# Editing a nanobody against a CSD domain-containing protein

The target was a CSD domain-containing protein.

Target sequence: MVKGTVKWFNATKGYGFLSTEDGQDVFVHFSALEDNGEFRTLDEGQAVEFEIVEGEKGPQASNVVKL

Starting nanobody, numbered sequentially along the chain: QVQLVESGGGLVQAGGSLRLSCAASGRIPNIVRMGWFRQAPGKEREIVGAILVPINFPYYADSVRGRVTISRDYAQNTVYLQMNSLKPEDTAVYYCAALVILDDSDGKQKPKREYWGQGTQVTVSS

Predicted starting complex, target first:
Amino acid sequence: MVKGTVKWFNATKGYGFLSTEDGQDVFVHFSALEDNGEFRTLDEGQAVEFEIVEGEKGPQASNVVKL
Amino acid sequence: QVQLVESGGGLVQAGGSLRLSCAASGRIPNIVRMGWFRQAPGKEREIVGAILVPINFPYYADSVRGRVTISRDYAQNTVYLQMNSLKPEDTAVYYCAALVILDDSDGKQKPKREYWGQGTQVTVSS
């Protein structure tokens, strides 16, 4: 698990990017958010923890949890 | 104030089917999500499935994938949850919800507003 923040997230389209503490931008699809009983969306600046996995189009977030 | 009202809950035997309906009491502009959540006794509320409204894209929880379908009737301002092959584990209070993006003038991520129904009980007997 790495820590980061939400760089931006388009709630209409369901995707965005996270930034790690080291400045790496990581793609996030809404399906990577863990179920917390709410709609799967993120807000810019939200603190998060997540895993980085290699996808066919580069690194992407997995198991995203809002802090 | 606009409210969401669920209907169609009840008692059904395992293996059966049930269709839930959710209607708004008025017009809700700028809906970006509509969907269904459920809460079983002693458990936290979980998503069942939802639609990304502008692109008409449904998504479902793994626990119900293949057994449920979410659909909308734009003319009646209604969303449906069709549930098939029901299991006792599907017993819960089911909530309809909508997510609205409110316009604001600062140009940042727009404020969000959620509308929730009061819930309808679904009980699946073995």

Every structure and binding effect described here was computed, not measured.

## R33Y, A50Y and A98Y

The first candidate put tyrosine at three binder positions. R33 in CDR1 had hydrogen-bonded to the backbone of target A11 and rested against target F39, a ring that A50 in CDR2 also contacted and A98 in CDR3 only grazed.

The candidate underperformed in silico, so the starting sequence remained the working design. No reliable binding pose emerged. Three bulky rings may have crowded target F39, but no single edit could be blamed.

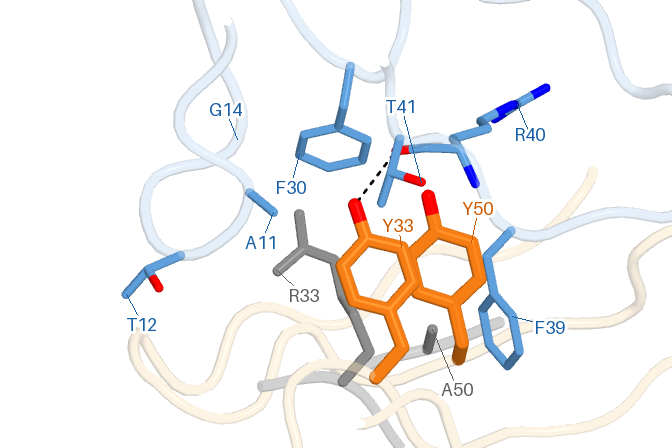
R33Y and A50Y are shown near target A11, F30 and F39, with old side chains gray, new ones orange and target residues blue. In every panel, a dashed line is a polar contact in that particular model; some don't hold up in repeat predictions, and the text doesn't count them.

## L52M

Binder L52, in CDR2, had lain against target K13 and F30. With methionine in its place, the modelled interface improved, and L52M entered the working design.

M52 touched the same residues, so the contacts alone did not explain the gain. Its flexible, unbranched chain may have fitted more comfortably against the aromatic ring and the lysine's hydrocarbon stem.

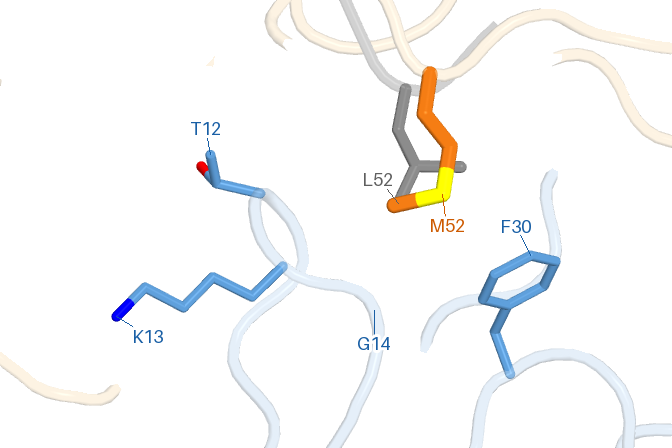
L52M is shown with target T12, K13, G14 and F30.

## L99V

This edit shortened binder L99, a CDR3 residue that had leaned on target F39. It was predicted to destabilize the complex severely and was dropped.

The candidate could not be placed on the target with confidence. Valine is also hydrophobic, but it branches closer to the backbone and probably lacked the reach to cover the ring.

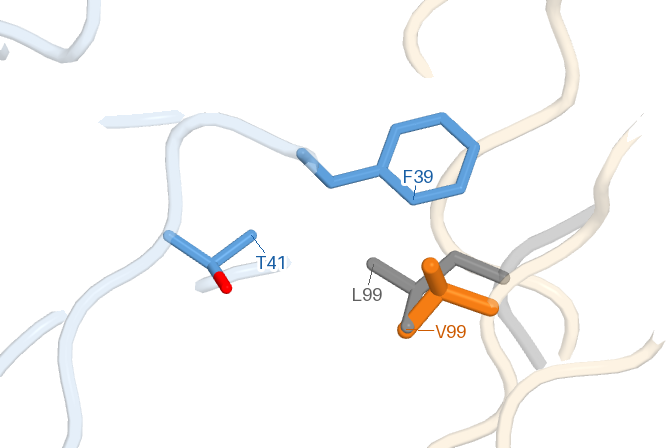
L99V is shown beside target F39 and T41.

## G35M

Methionine replaced binder G35 in CDR1, which had made only glancing contact with target F39. The modelled interface deteriorated sharply, and the working design kept glycine.

There was no dependable pose to inspect. Having no side chain, glycine may have left room for the target's ring that methionine then filled.

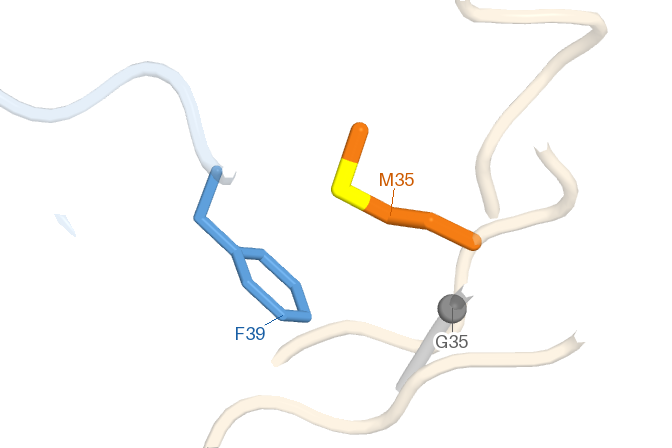
G35M is shown next to target F39.

## R33Q

Binder R33, with its hydrogen bond to the backbone of target A11 and its contact with target F39, became glutamine. The edit was predicted to stabilize the complex and was carried forward.

Q33 stayed against target F39 but bonded to the backbone of target R40 instead. The framework contacts shifted too: binder I47 gained packing against target G37 and E38, with a backbone-to-backbone hydrogen bond to G37. Binder F37 and R45 lost their contacts with that glycine, and binder E46 no longer sat near the like-charged target D35. A shorter, neutral side chain plausibly let this target loop settle more favorably.

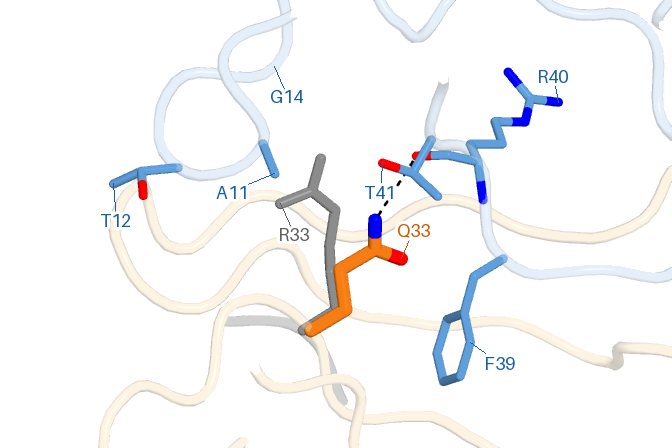
R33Q is shown among target A11, T12, F39, R40 and T41.

## I55L, Y59S and Q109E

In the binder's CDR2, I55 had brushed target T12, K13 and F30, while Y59 had lain against target F30 and R40 and hydrogen-bonded to the R40 backbone. Binder Q109, in CDR3, had contacted target E44.

Together the edits were predicted to be highly damaging, and none was kept. S59 retained only faint contacts, L55 lost touch with target F30, and E109 placed a negative charge near target E44. The framework partly reverted, with binder I47 losing its new contacts. Lost packing and charge repulsion were both plausible causes.

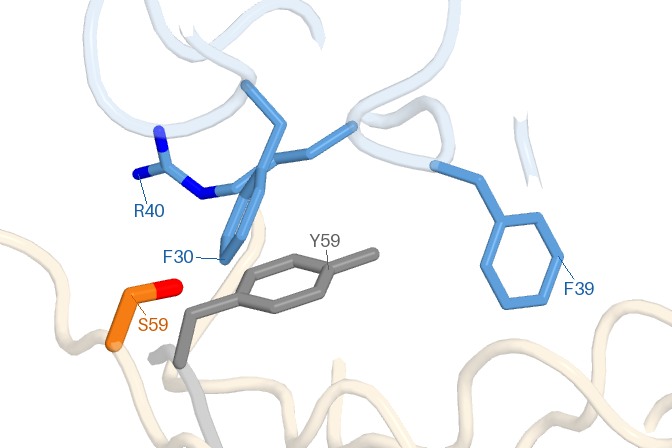
Y59S is shown with target F30, F39 and R40.

## V32I, P54A and E114K

This candidate changed one residue in each CDR. Binder V32 had rested on target A11, binder P54 had rested on target T12, and binder E114 had scarcely reached target F39.

It outperformed the working design in silico, and all three edits were adopted. I32 covered target T12 as well as A11, while A54 only skimmed T12. K114 formed a salt bridge with target E38 and lay against target F39. Reversing the charge near an acidic residue was an appealing explanation, although the edits' separate contributions were unknown.

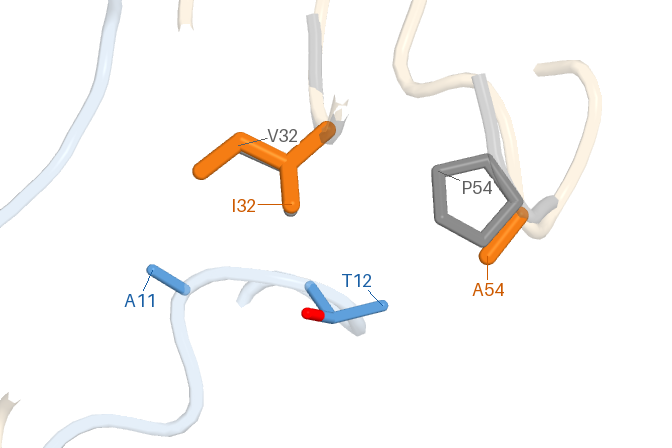
V32I and P54A are shown with target A11 and T12.

## D103P

Binder D103, in CDR3, had made no persistent contact with the target. Proline there was predicted to be tolerated without benefit, so aspartate stayed.

P103 was likewise out of contact. Binder Q109 gained a hydrogen bond to the backbone of target E44, apparently too little to matter.

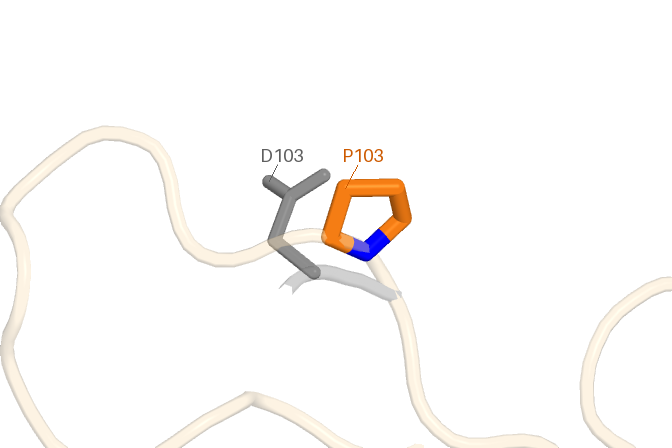
D103P is shown with no target residue near enough to draw.

## K114R

Arginine replaced binder K114, which had paired with target E38 and lain against target F39. The modelled interface neither improved nor deteriorated, and lysine was retained.

R114 reproduced both interactions, suggesting that either long, positively charged side chain could serve here.

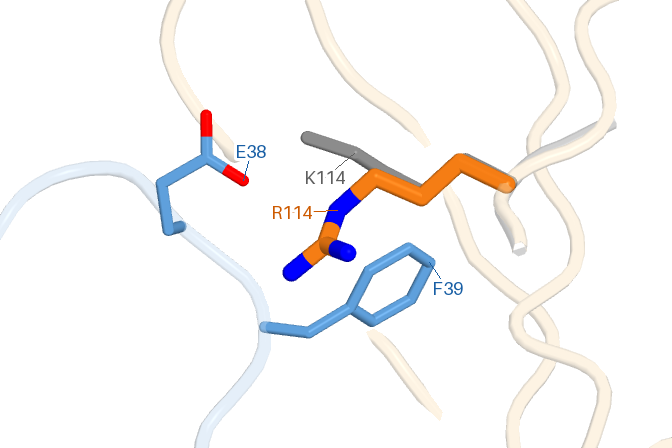
K114R is shown beside target E38 and F39.

## Q33P

Binder Q33 had contacted target F39 and hydrogen-bonded to the backbone of target R40. Changing it to proline was predicted to destabilize the complex, and the edit was discarded.

P33 still met the ring but lost the hydrogen bond, which its side chain cannot form. That loss, perhaps with added strain in CDR1, was the likely cost.

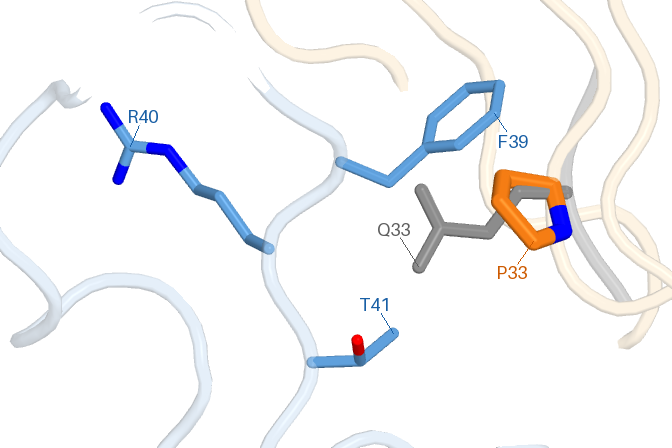
Q33P is shown with target F39, R40 and T41.

## Y59F, Q109K and K112W

Binder Y59 had contacted target F30 and R40, bonding to the latter's backbone, and binder Q109 by now only brushed target F9, D43 and E44. Binder K112, in CDR3, had lain along target T41, hydrogen-bonded to the backbone of target L42 and formed a salt bridge with target D43.

The candidate underperformed in silico by a wide margin and was set aside. F59 kept its packing without the hydrogen bond, and K109 bonded to the backbone of target E44. W112 touched target A11 and hydrogen-bonded to target D43, but the salt bridge was gone. Extra packing by binder Q33 and A54 did not compensate. Losing the lysine's interactions was a plausible cause, though it was not tested alone.

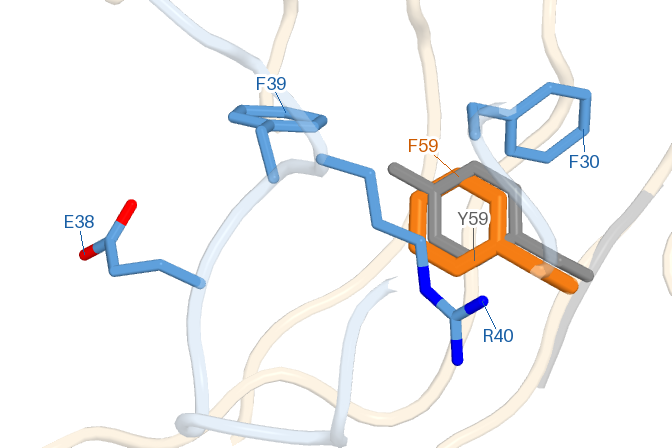
Y59F is shown with target F30, E38, F39 and R40.

## I32P

Proline replaced binder I32, the CDR1 residue covering target A11 and T12. The modelled interface deteriorated, so the working design kept isoleucine.

P32 touched the same residues, leaving the result unexplained by contacts. Proline restricts the backbone and removes its amide hydrogen, either of which might have disturbed the loop.

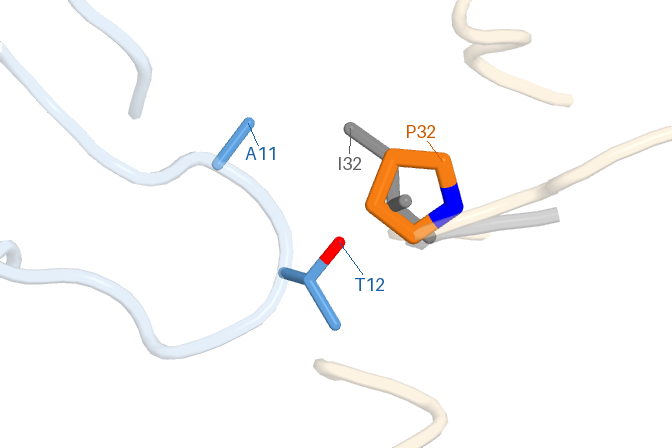
I32P is shown beside target A11 and T12.

## K110R

Binder K110, in CDR3, had no lasting partner on the target. The arginine candidate performed on a par with the working design in silico and was not adopted.

R110 found no partner either, as might be expected of a charge-preserving edit outside the contact surface.

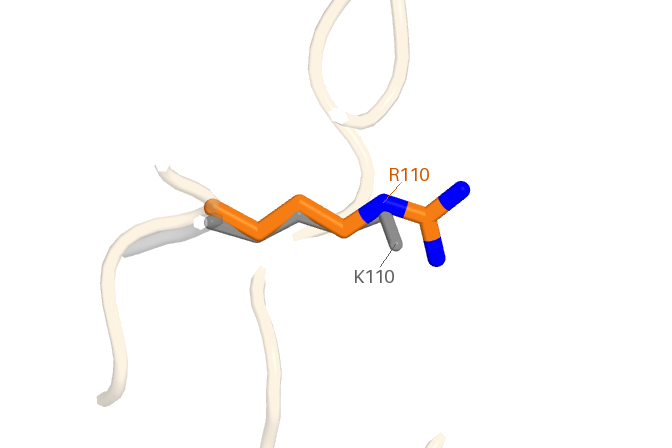
K110R is shown without target residues, none being close enough to draw.

## I55K

This edit introduced a charge at binder I55, which had lightly touched target K13 and F30. It was predicted to leave the stability of the complex about unchanged, and isoleucine remained.

K55 made no sustained contact. The position probably lay at the rim, where lysine could face solvent and little packing was at stake.

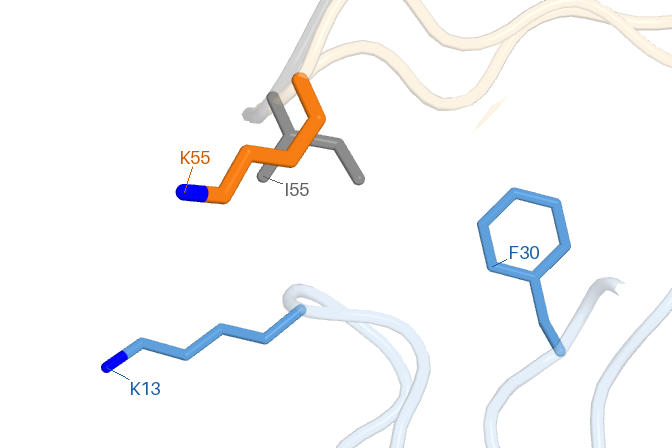
I55K is shown with target K13 and F30.

## A54V

Binder A54, in CDR2, had only skimmed target T12. Valine was predicted to be tolerated but not advantageous, and it was not carried forward.

V54 restored closer packing against that threonine. With binder I32 already covering it, further contact may have had little to add.

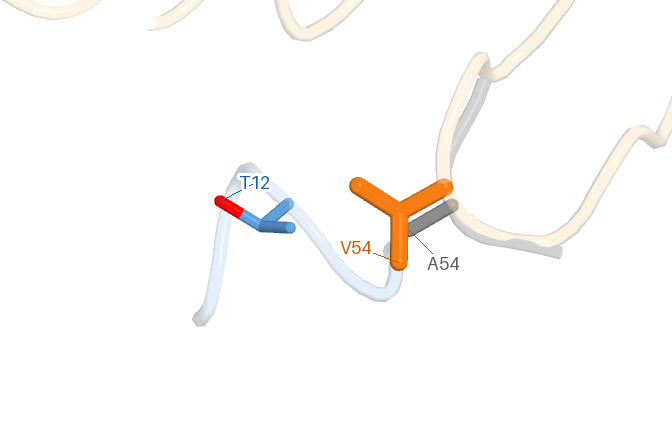
A54V is shown next to target T12.

## L99M

Methionine replaced binder L99, which at this stage lay against target F39 and T41. The modelled interface held steady, and leucine stayed.

M99 kept both contacts, and binder K112 gained a hydrogen bond to target T41. Set beside the valine result, this suggested that the position needed a hydrophobic side chain of sufficient reach.

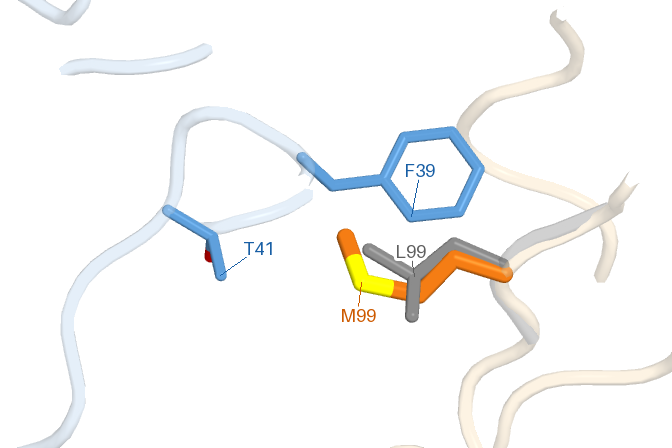
L99M is shown with target F39 and T41.

## Y59L

Binder Y59, which had rested on target F30 and R40 and bonded to the R40 backbone, became leucine. In silico the candidate roughly matched the working design, which kept tyrosine.

L59 lost the hydrogen bond but contacted target F30, S31 and R40, while binder F57 gained contact with target H29. Hydrophobic packing apparently sufficed, so the missing bond alone seemed an unlikely explanation for the earlier candidate containing Y59F.

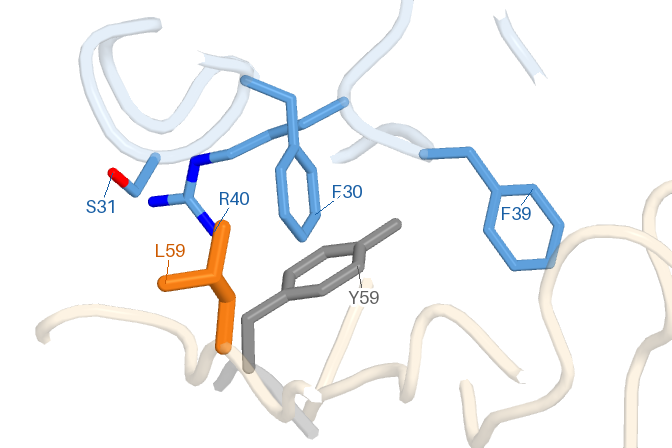
Y59L is shown among target F30, S31, F39 and R40.

## I55T, Y59N and K112H

Binder I55 had grazed target K13 and F30, and binder Y59 had engaged target F30 and R40. Binder K112 had contacted target T41, the L42 backbone and, through its salt bridge, D43.

The combination was predicted to be damaging and was rejected. T55 only brushed target K13, while N59 kept the packing and hydrogen-bonded to target R40. H112 scarcely reached target A11, T41 and D43. New contacts from binder M52 to target K13 and binder F57 to target H29 did not offset the losses. Histidine, shorter and mostly uncharged, probably replaced lysine poorly, although the other edits may have contributed.

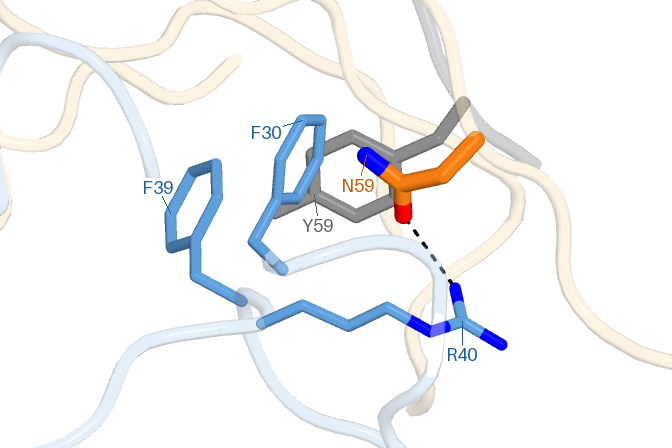
Y59N is shown with target F30, F39 and R40.

## The resulting design

The best design carried V32I, R33Q, L52M, P54A and E114K. It far outperformed the starting nanobody in silico, and its interface was predicted with confidence.

Final sequence: QVQLVESGGGLVQAGGSLRLSCAASGRIPNIIQMGWFRQAPGKEREIVGAIMVAINFPYYADSVRGRVTISRDYAQNTVYLQMNSLKPEDTAVYYCAALVILDDSDGKQKPKRKYWGQGTQVTVSS

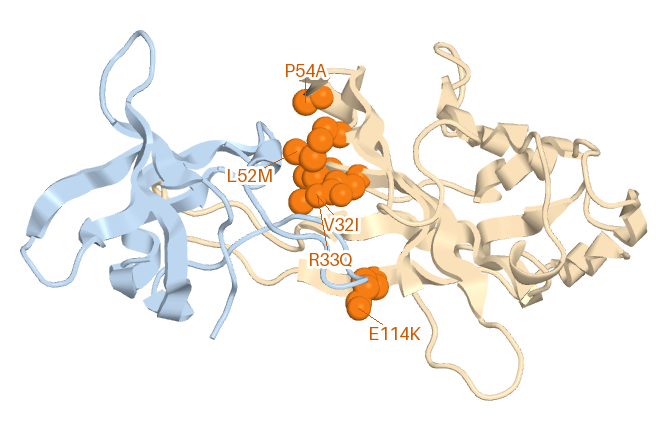
The whole final complex is shown with the target pale blue, the binder pale orange and side chains that differ from the start as orange spheres.

## What this target wants from a binder

The predictions favored a largely hydrophobic pocket around target F39, lined by binder Q33, F37, I47, A50, A97, L99 and K114. Leucine or methionine suited position 99, and glycine at 35 appeared to leave necessary room. Glutamine did best at 33, where it also bonded to the target backbone.

Around that pocket, they favored long, positive side chains facing the target's acids: lysine or arginine at binder position 114 for target E38, and lysine at 112 for target D43, though the value of each charge was inferred from combined edits. Target F30 was well served by methionine at binder position 52 and tyrosine or leucine at 59, and target A11 and T12 by isoleucine at 32. Binder positions 54, 55, 103 and 110 tolerated the single edits tried without gain.

The predictions disfavored added bulk at the pocket's small residues, a shorter side chain at 99, and proline at 32 or 33. With less certainty, they also argued against replacing binder K112, shrinking position 59 to serine, or placing an acid beside target E44.